Dihydrofolate reductase, here from a bacterium, is the enzyme that reduces dihydrofolate to tetrahydrofolate. The site on this target combines helices and loops, with hydrophobic side chains bordered by polar and charged ones. The binder is a 120-residue nanobody.

Target sequence: MKISLIVAMSSNHTIGLGGQMPWHLSADLKRFKQITMGYPIIMGRLTFESIMRPLPGRTNIIVSRNPAYKAEGCIVVDSVETAVSRACQLADEAFVIGGAALYESTLPFADTLYITRINQVFDGDTFFPNFDCKNWAEVEREDVLDDAAVSFTYRFLKLQKTLR

Starting binder sequence: QVQLVESGGGLVQAGGSLRLSCAASGFDVLLKPMAWYRQAPGKQRELVAAIYVWFEIEYADFVKGRFTISRGNAKNTVYLQMNSLSVEDTAVYYCATKISRARGVTFDYWGQGTQVTVSS

Predicted structure:
Amino acid sequence: MKISLIVAMSSNHTIGLGGQMPWHLSADLKRFKQITMGYPIIMGRLTFESIMRPLPGRTNIIVSRNPAYKAEGCIVVDSVETAVSRACQLADEAFVIGGAALYESTLPFADTLYITRINQVFDGDTFFPNFDCKNWAEVEREDVLDDAAVSFTYRFLKLQKTLR
Amino acid sequence: QVQLVESGGGLVQAGGSLRLSCAASGFDVLLKPMAWYRQAPGKQRELVAAIYVWFEIEYADFVKGRFTISRGNAKNTVYLQMNSLSVEDTAVYYCATKISRARGVTFDYWGQGTQVTVSS
């Protein structure tokens, strides 16, 4: 069972401000859809409430400690461990899509990081957790310098955990 | 300060078209979910169309391809293009967004609305 984290962050590692991304980048949303389509996606309750609807074509698994929490069209579980177990019954890969607490708890078990790095500082109140770069190898990179829809440059990265 | 101001309503004959506008201030329409709701006399407010942050667009079943929701970032405005209008489309149309972080998956902030009246 492969666990992948997928995230967009600024140069100062911001992933959110006030419950939303502080940028709009349609190219990232397209890449996210392409990578995750057909696979289980795992998210926290606040992330689900920010997207407001289950994402089509993917099994949506929501982690909430509230036993009464319900989300139509989604699987609701009470722990990260249960979420991973349910995803394992469905596919050979699952994607953790946020928020910060879920990234932090799953990063020790992650096999792959899909990162969109936005090459600009953004003010934020929510950040991607620090990780030891010695444990990760960059296996894919695409730099985007000329997207007319935004005022910044960005890159897509794929990191794989190093095995020894 | 968050504000939503609808415009573009009016009287139109059945089969006609209208374009509604929702001018937003206090936030960027590209960064929040945006929706159009309507309320006919004696009925509950119902969803017409929504754009979510992740580019998922939702239309109510009664729209049947007649309406299109869109956003214009240059004017910080959300639009509802309404074609092939019928008398059943007569209602006050409201622009909405979600302000709360943690109160579920419902739109919770509305403008004052614009009246659409379709005559036969």
């Amino acid at each position: 069972m492969k666990i992948s984290l997928i995230v967009a962050m600024s140069s100062n590692h911001t992933i959110g401000l006030g419950g939303q991304m502080p940028w709009h980048l349609s190219a990232d949303l397209k890449r996210f859809k392409q990578i995750t389509m057909g696979y289980p996606i795992i998210m926290g309750r606040l992330t689900f409430e920010s997207i407001m609807r289950p994402l089509p074509g993917r099994t949506n698994i929501i982690v909430s400690r509230n036993p009464a929490y319900k989300a139509e069209g989604c699987i609701v579980v009470d722990s990260v461990e249960t979420a991973v177990s349910r995803a394992c019954q469905l596919a050979d890969e699952a994607f953790v899509i946020g928020g910060a607490a879920l990234y932090e708890s799953t990063l020790p078990f992650a096999d792959t990081l899909y990162i969109t790095r936005i090459n600009q500082v953004f003010d934020g109140d929510t950040f991607f957790p620090n990780f030891d770069c010695k444990n990760w190898a960059e296996v894919e990179r695409e730099d985007v310098l000329d997207d007319a829809a935004v005022s910044f440059t960005y890159r897509f990265l794929k990191l794989q955990k190093t095995l020894r | 300060q968050v504000q939503l101001v609808e415009s573009g309503g009016g009287l139109v004959q059945a089969g006609g078209s209208l374009r509604l506008s929702c001018a937003a201030s206090g936030f960027d329409v590209l960064l929040k979910p945006m929706a159009w709701y309507r309320q006919a006399p004696g009925k509950q407010r119902e969803l017409v169309a929504a754009i979510y942050v992740w580019f998922e667009i939702e239309y109510a079943d009664f729209v049947k391809g007649r309406f299109t929701i869109s956003r214009g970032n240059a004017k910080n405005t959300v639009y509802l293009q309404m074609n092939s209008l019928s008398v059943e489309d007569t209602a006050v149309y409201y622009c909405a967004t979600k302000i709360s972080r943690a109160r579920g998956v419902t739109f919770d902030y509305w403008g004052q609305g614009t009246q659409v009246t379709v005559s036969s």

All structures and binding effects here are computed, not measured. Numbering is sequential along each chain and follows no antibody scheme.

At the start, the binder's CDR1 loop lies against target Pro22 to His24, CDR2 reaches target Leu29, Phe32, Ile51 and Arg53, and CDR3 meets target Gly18, Phe48, Glu49 and Met52. Each variant is made from, and compared with, the best design so far, called the parent sequence.

## Variant 1: positions 54 and 107

Is there any binding benefit from Trp54 to Val with Phe107 to Trp?

Result: None. The pair is a predicted liability.

In CDR2, Trp54 rests against target Leu29, Phe32 and Ile51, while the smaller Val trades Leu29 for Leu55. In CDR3, either ring at 107 meets target Met52. Binder Lys32 gains contact with target Gln20, and binder Arg101 loses its salt bridge to target Asp125. Either mutation could be responsible, and neither is kept.

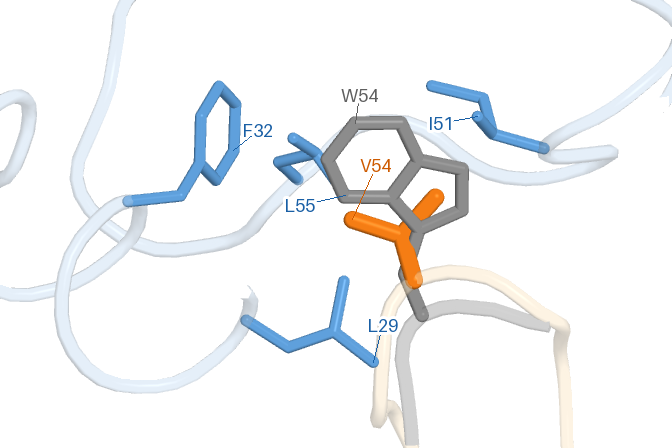
Trp54 to Val, with the old side chain in gray, the new one in orange, and target Leu29, Phe32, Ile51 and Leu55 in blue. Throughout, dashed lines are the polar contacts of just the one model drawn; only those that persist from model to model count as bonds in the text.

## Variant 2: positions 31 and 55

How is binding affected by Leu31 to Phe with Phe55 to Leu?

Result: Negatively, in the prediction, so the parent sequence stays.

In CDR1, Leu31 lies along target Pro22, Trp23 and His24. Phe gives up Pro22 but adds a backbone hydrogen bond to target Gln20. In CDR2, Leu55 keeps target Ser26 and Leu29 but no longer reaches His24. A looser fit along this target loop may explain the decline.

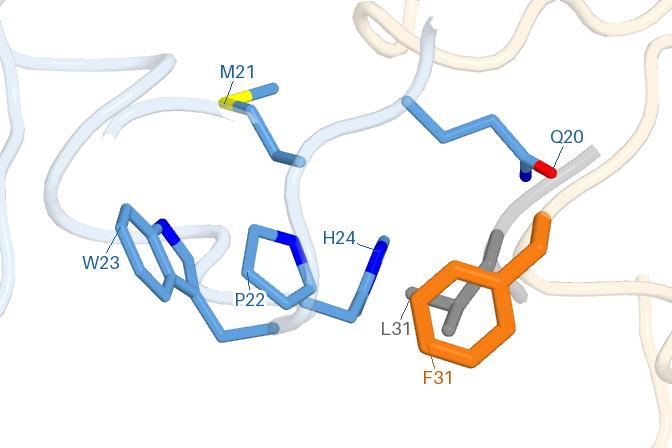
Leu31 to Phe beside target Gln20, Pro22, Trp23 and His24.

## Variant 3: positions 54 and 102

Does Trp54 to Leu with Ala102 to Ser push affinity up or down?

Result: Neither direction, it seems from the prediction.

Leu54 keeps target Ile51 and exchanges Leu29 and Phe32 for Leu55. In CDR3, Ser102 only grazes target Arg45, Leu46 and Glu49, as Ala does. Binder Val53 gains target Ile51, while binder Phe55 loses target Leu29 and binder Arg101 loses its salt bridge. Gains and losses may cancel, and the pair is not kept.

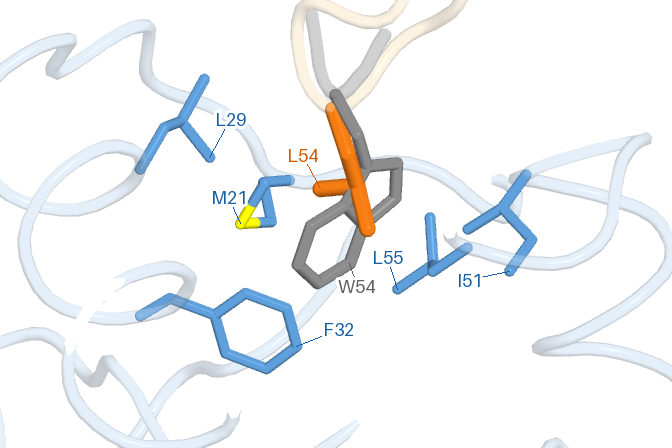
Trp54 to Leu among target Leu29, Phe32, Ile51 and Leu55.

## Variant 4: positions 31 and 104

Is Leu31 to Tyr with Gly104 to Asn tolerated without loss of affinity?

Result: No, predicted affinity falls sharply, and both mutations are dropped.

In the parent sequence, Leu31 touches target Pro22 to His24, and Gly104 in CDR3 makes a backbone hydrogen bond to target Glu49. The variant cannot be placed reliably, so its contacts are unknown. Tyr may be too bulky, or position 104 may need glycine's backbone freedom.

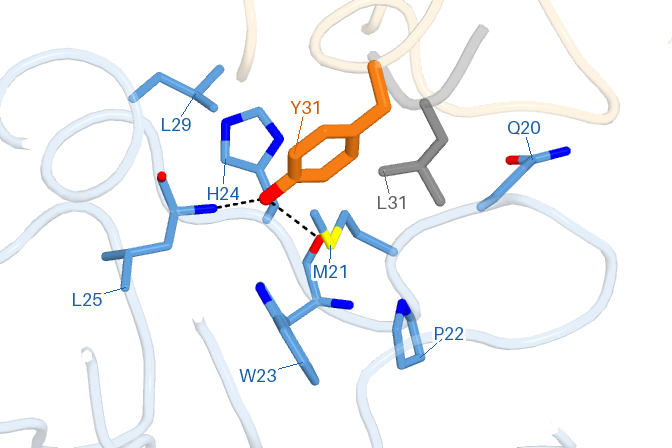
Leu31 to Tyr with target Gln20 through Leu25 and Leu29.

## Variant 5: position 54

If Trp54 to Leu alone were adopted, would it be worth keeping for binding?

Result: Not especially. Predicted binding barely changes, and the parent sequence stays.

Leu again contacts target Ile51 and Leu55 while giving up Leu29 and Phe32, and binder Val53 again settles against target Ile51. This hydrophobic patch apparently does not require a large aromatic ring.

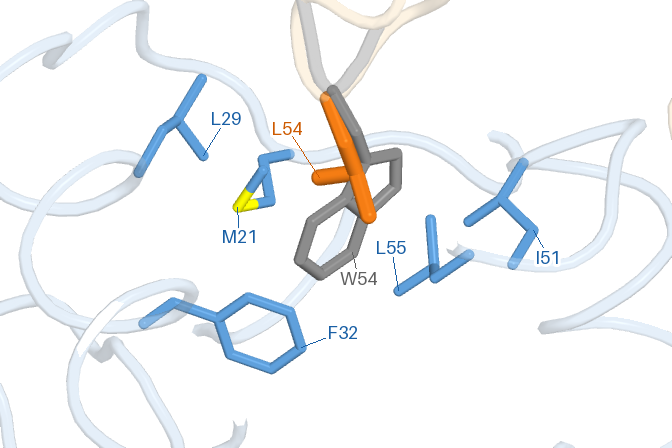
Trp54 to Leu with target Met21, Leu29, Phe32, Ile51 and Leu55.

## Variant 6: position 99

What is the net effect on binding of Ile99 to Asp?

Result: A predicted net gain. Asp99 joins the parent sequence.

Neither side chain at this CDR3 position touches the target consistently. Binder Arg101 loses contact with target Gly18 and its salt bridge to Asp125, while binder Arg103 comes near the like-charged target Arg45. These contacts do not explain the gain, though an effect on the loop's shape is possible.

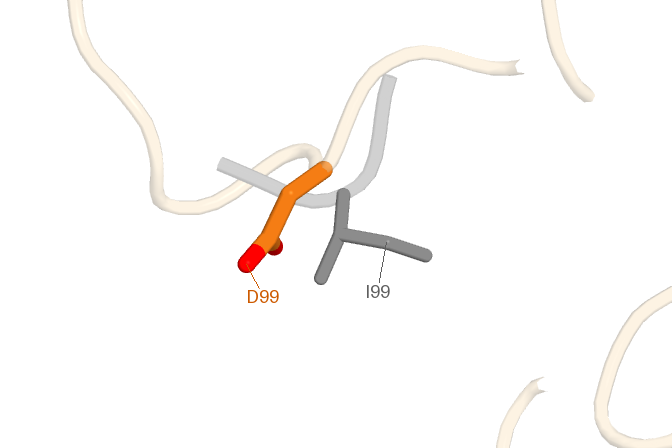
Ile99 to Asp, with no target residue near enough to be drawn.

## Variant 7: positions 32 and 54

Is there any binding benefit from Lys32 to Ser with Trp54 to Leu?

Result: Yes, a predicted benefit. Both mutations are carried forward.

In CDR1, Lys32 only brushes target Gln20, whereas the short Ser hydrogen bonds to it. Leu54 contacts target Phe32, Ile51 and Leu55, as Trp does in this parent sequence. Binder Leu30 and Leu31 gain backbone hydrogen bonds to target His24 and Gln20 respectively, and binder Val53 gains target Ile51. Binder Val105 loses its backbone bond to target Arg53. A better-seated CDR1 is a plausible cause, given that Leu54 alone is neutral in variant 5, but Ser32 is not tested separately.

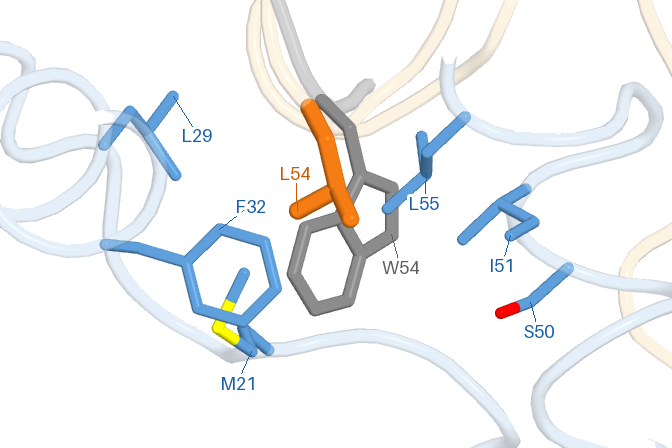
Trp54 to Leu near target Phe32, Ser50, Ile51 and Leu55.

## Variant 8: position 54

How is binding affected by Leu54 to Gly?

Result: Very negatively, according to the prediction. Leu54 stays.

Leu sits against target Phe32, Ile51 and Leu55, while Gly makes no lasting contact. Binder Glu56 also loses its salt bridge to target Arg58. Removing the side chain probably leaves the hydrophobic patch unfilled and may loosen CDR2.

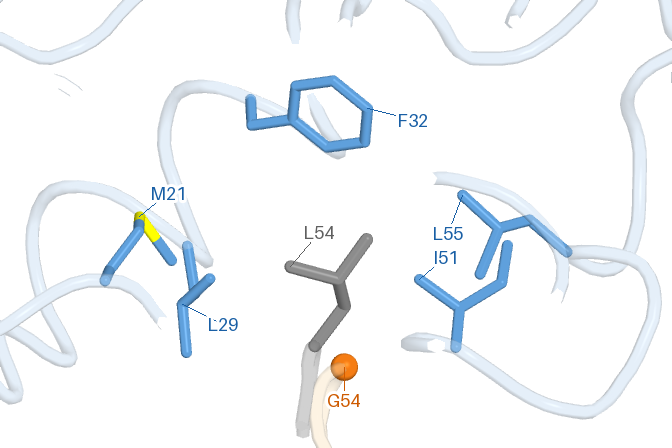
Leu54 to Gly facing target Phe32, Ile51 and Leu55.

## Variant 9: position 103

Does Arg103 to Glu move affinity up or down?

Result: Neither way, as computed, so Arg103 remains.

In CDR3, Arg103 forms a salt bridge with target Glu49 but also presses against the positive target Arg45. Glu hardly reaches either. Losing an attraction along with a repulsion may leave the balance unchanged.

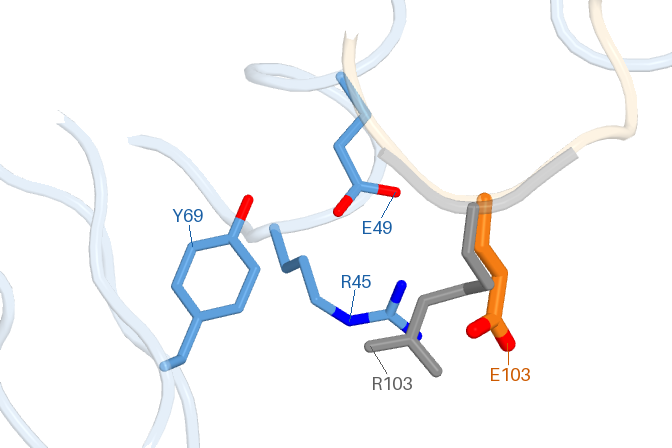
Arg103 to Glu near target Arg45, Glu49 and Tyr69.

## Variant 10: position 105

Is Val105 to Thr tolerated without loss of affinity?

Result: Yes, with predicted affinity about unchanged. The parent sequence keeps Val.

Both side chains lie against target Phe48, Glu49 and Met52, probably because they share a branched shape. Thr also restores the backbone hydrogen bond to target Arg53, with no clear advantage.

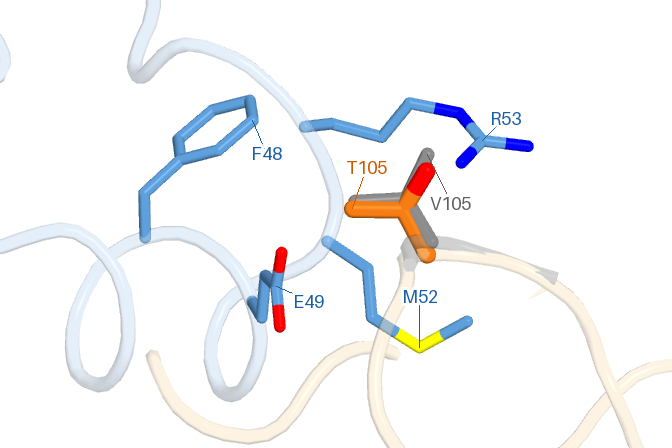
Val105 to Thr against target Phe48, Glu49, Met52 and Arg53.

## Variant 11: position 107

Would Phe107 to Val be worth keeping for binding?

Result: No, predicted binding declines steeply with it.

Phe107 rests on target Met52, as do binder Pro33, Tyr52, Lys98 and Val105. With Val at 107, no dependable bound structure emerges. Aromatic rings pair well with methionine, and Val may be too short to complete this cluster or support CDR3.

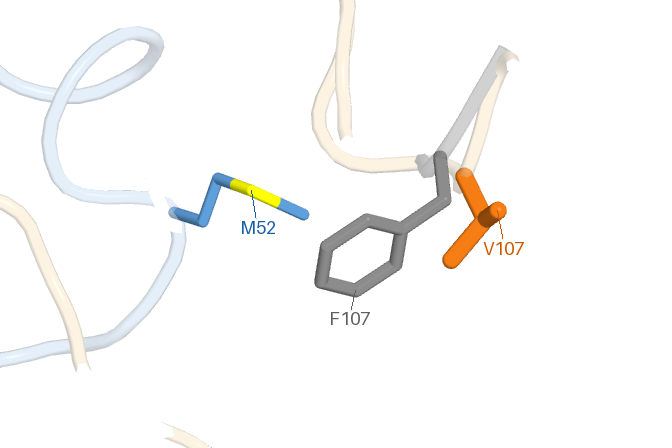
Phe107 to Val beside target Met52.

## Variant 12: positions 53 and 103

What is the net effect on binding of Val53 to Ile with Arg103 to Gln?

Result: No net effect is predicted, and neither mutation is kept.

In CDR2, the longer Ile53 keeps target Ile51 and adds Ser50. Gln103 sheds both the salt bridge to target Glu49 and the close approach to Arg45, perhaps another even trade. Binder Phe55 also gains contact with target His24.

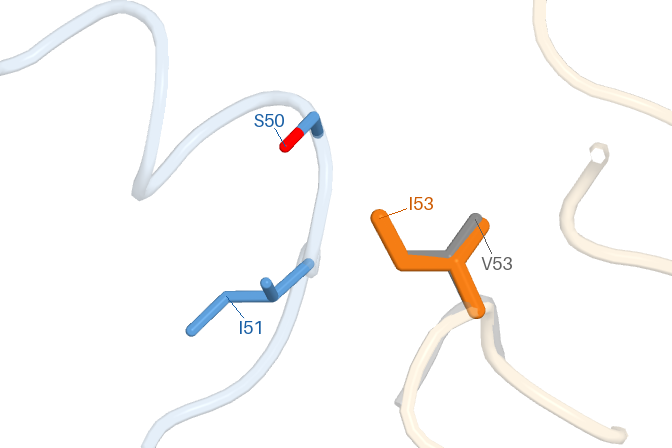
Val53 to Ile next to target Ser50 and Ile51.

## Variant 13: position 56

Is there any binding benefit from Glu56 to Arg?

Result: None. It is a large predicted liability, so Glu56 stays.

Either residue at this CDR2 position touches target Pro56, but only Glu forms the salt bridge with target Arg58. Farther away, binder Leu30 loses its backbone bond to target His24, and binder Leu54 and Arg103 lose their packing with target Ile51 and Arg45 respectively. Placing a positive charge near an arginine probably unsettles the wider interface.

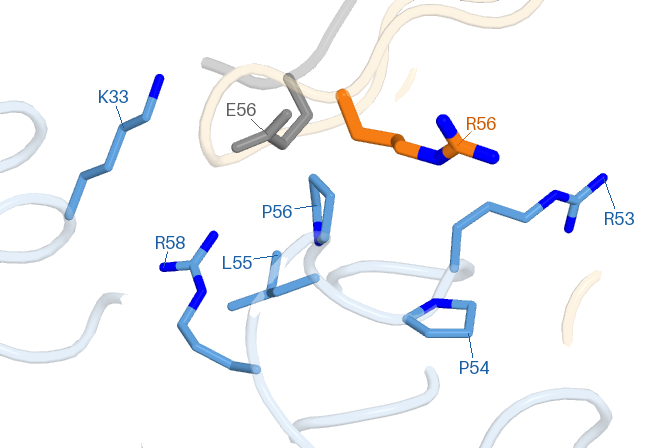
Glu56 to Arg near target Lys33, Arg53, Pro56 and Arg58.

## Variant 14: positions 31 and 33

How is binding affected by Leu31 to Trp with Pro33 to Tyr?

Result: Negatively, by a wide predicted margin. The parent sequence stays.

Leu31 contacts target Pro22 to His24 and makes a backbone hydrogen bond to Gln20, while Pro33, also in CDR1, meets target Met52. The variant gives no trustworthy complex to inspect. The large rings may crowd the interface, or the loop may miss proline's rigidity, but the effects cannot be separated.

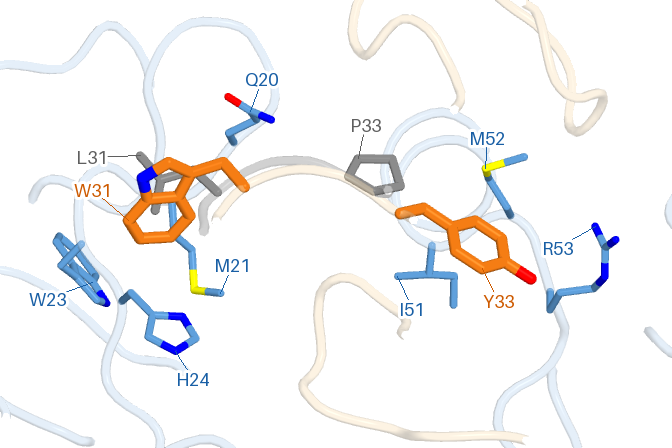
Leu31 to Trp and Pro33 to Tyr with target Gln20, Trp23, His24 and Met52.

## Variant 15: position 55

Does Phe55 to Glu push affinity up or down?

Result: Up, in the prediction. Glu55 enters the parent sequence.

Phe55 leans on target Leu29 and Lys30. Glu keeps Leu29, gives up Lys30, lies against target His24, and hydrogen bonds to His24 and Ser26. This partly polar surface seems to suit a side chain whose carbon stem can pack while its tip accepts hydrogen bonds.

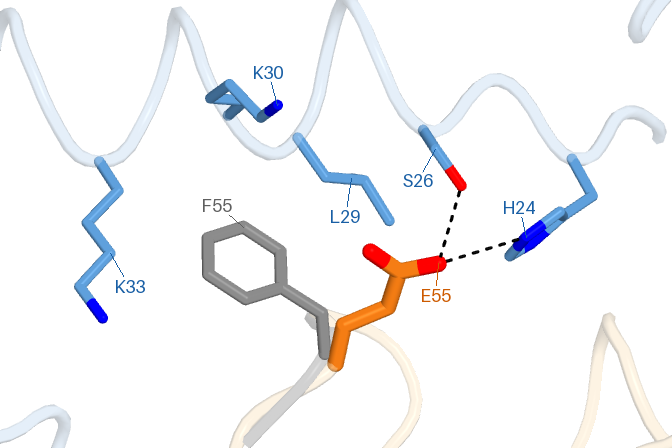
Phe55 to Glu with target His24, Ser26, Leu29 and Lys30.

## Variant 16: position 53

Is Val53 to Ile alone tolerated without loss of affinity?

Result: Yes, with computed affinity essentially unchanged. Val53 stays.

Ile again keeps target Ile51 and extends to Ser50. One extra carbon against a small polar residue probably adds little.

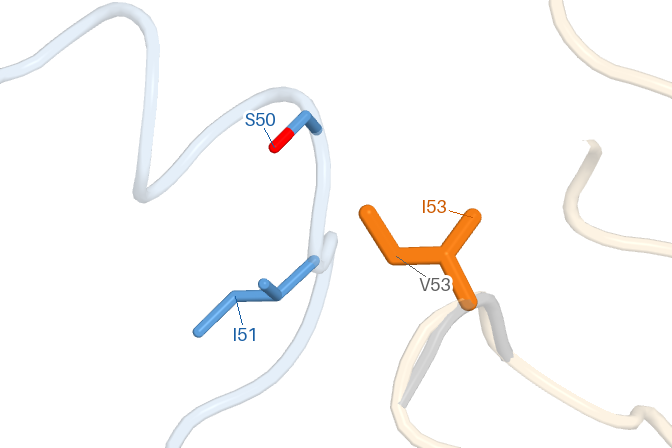
Val53 to Ile beside target Ser50 and Ile51.

## What this target wants

The best design carries Lys32 to Ser, Trp54 to Leu, Phe55 to Glu and Ile99 to Asp. It is predicted to bind far better than the start, and its interface is modelled with confidence.

Final binder sequence: QVQLVESGGGLVQAGGSLRLSCAASGFDVLLSPMAWYRQAPGKQRELVAAIYVLEEIEYADFVKGRFTISRGNAKNTVYLQMNSLSVEDTAVYYCATKDSRARGVTFDYWGQGTQVTVSS

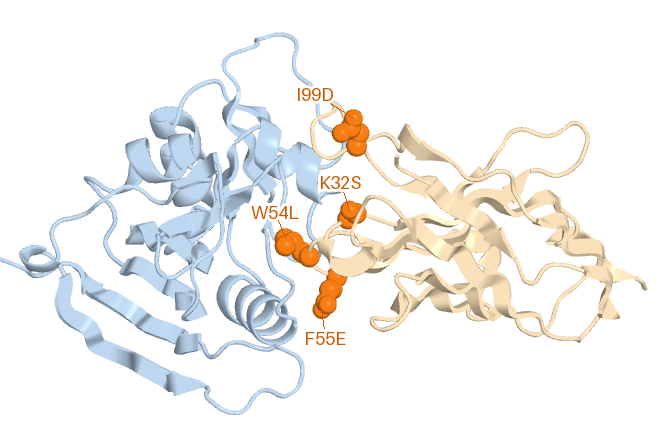
The whole final complex, with the target in pale blue, the binder in pale orange, and side chains that differ from the start as orange spheres.

The predictions favor a hydrophobic center. Binder Pro33, Tyr52, Lys98, Val105 and Phe107 surround target Met52, with the ring at 107 strongly preferred to Val. Binder position 54 calls for a substantial hydrophobic side chain, Leu or Trp, against target Phe32, Ile51 and Leu55.

Around that center, they favor matched polar groups: binder Glu55 at target His24 and Ser26, and binder Glu56 at target Arg58. Binder Ser32, favored together with Leu54, bonds to target Gln20. Binder Glu58 pairs with target Arg53, though no variant tests it, and binder Asp99 is favored without steady contact. Binder positions 53, 103 and 105 accept the substitutions tried, with little predicted change.

The predictions argue most strongly against Gly54, Arg56 and Val107 in the binder. They also favor keeping binder Leu31, since every variant with an aromatic residue there fares worse, although each carries a second mutation that could be the cause.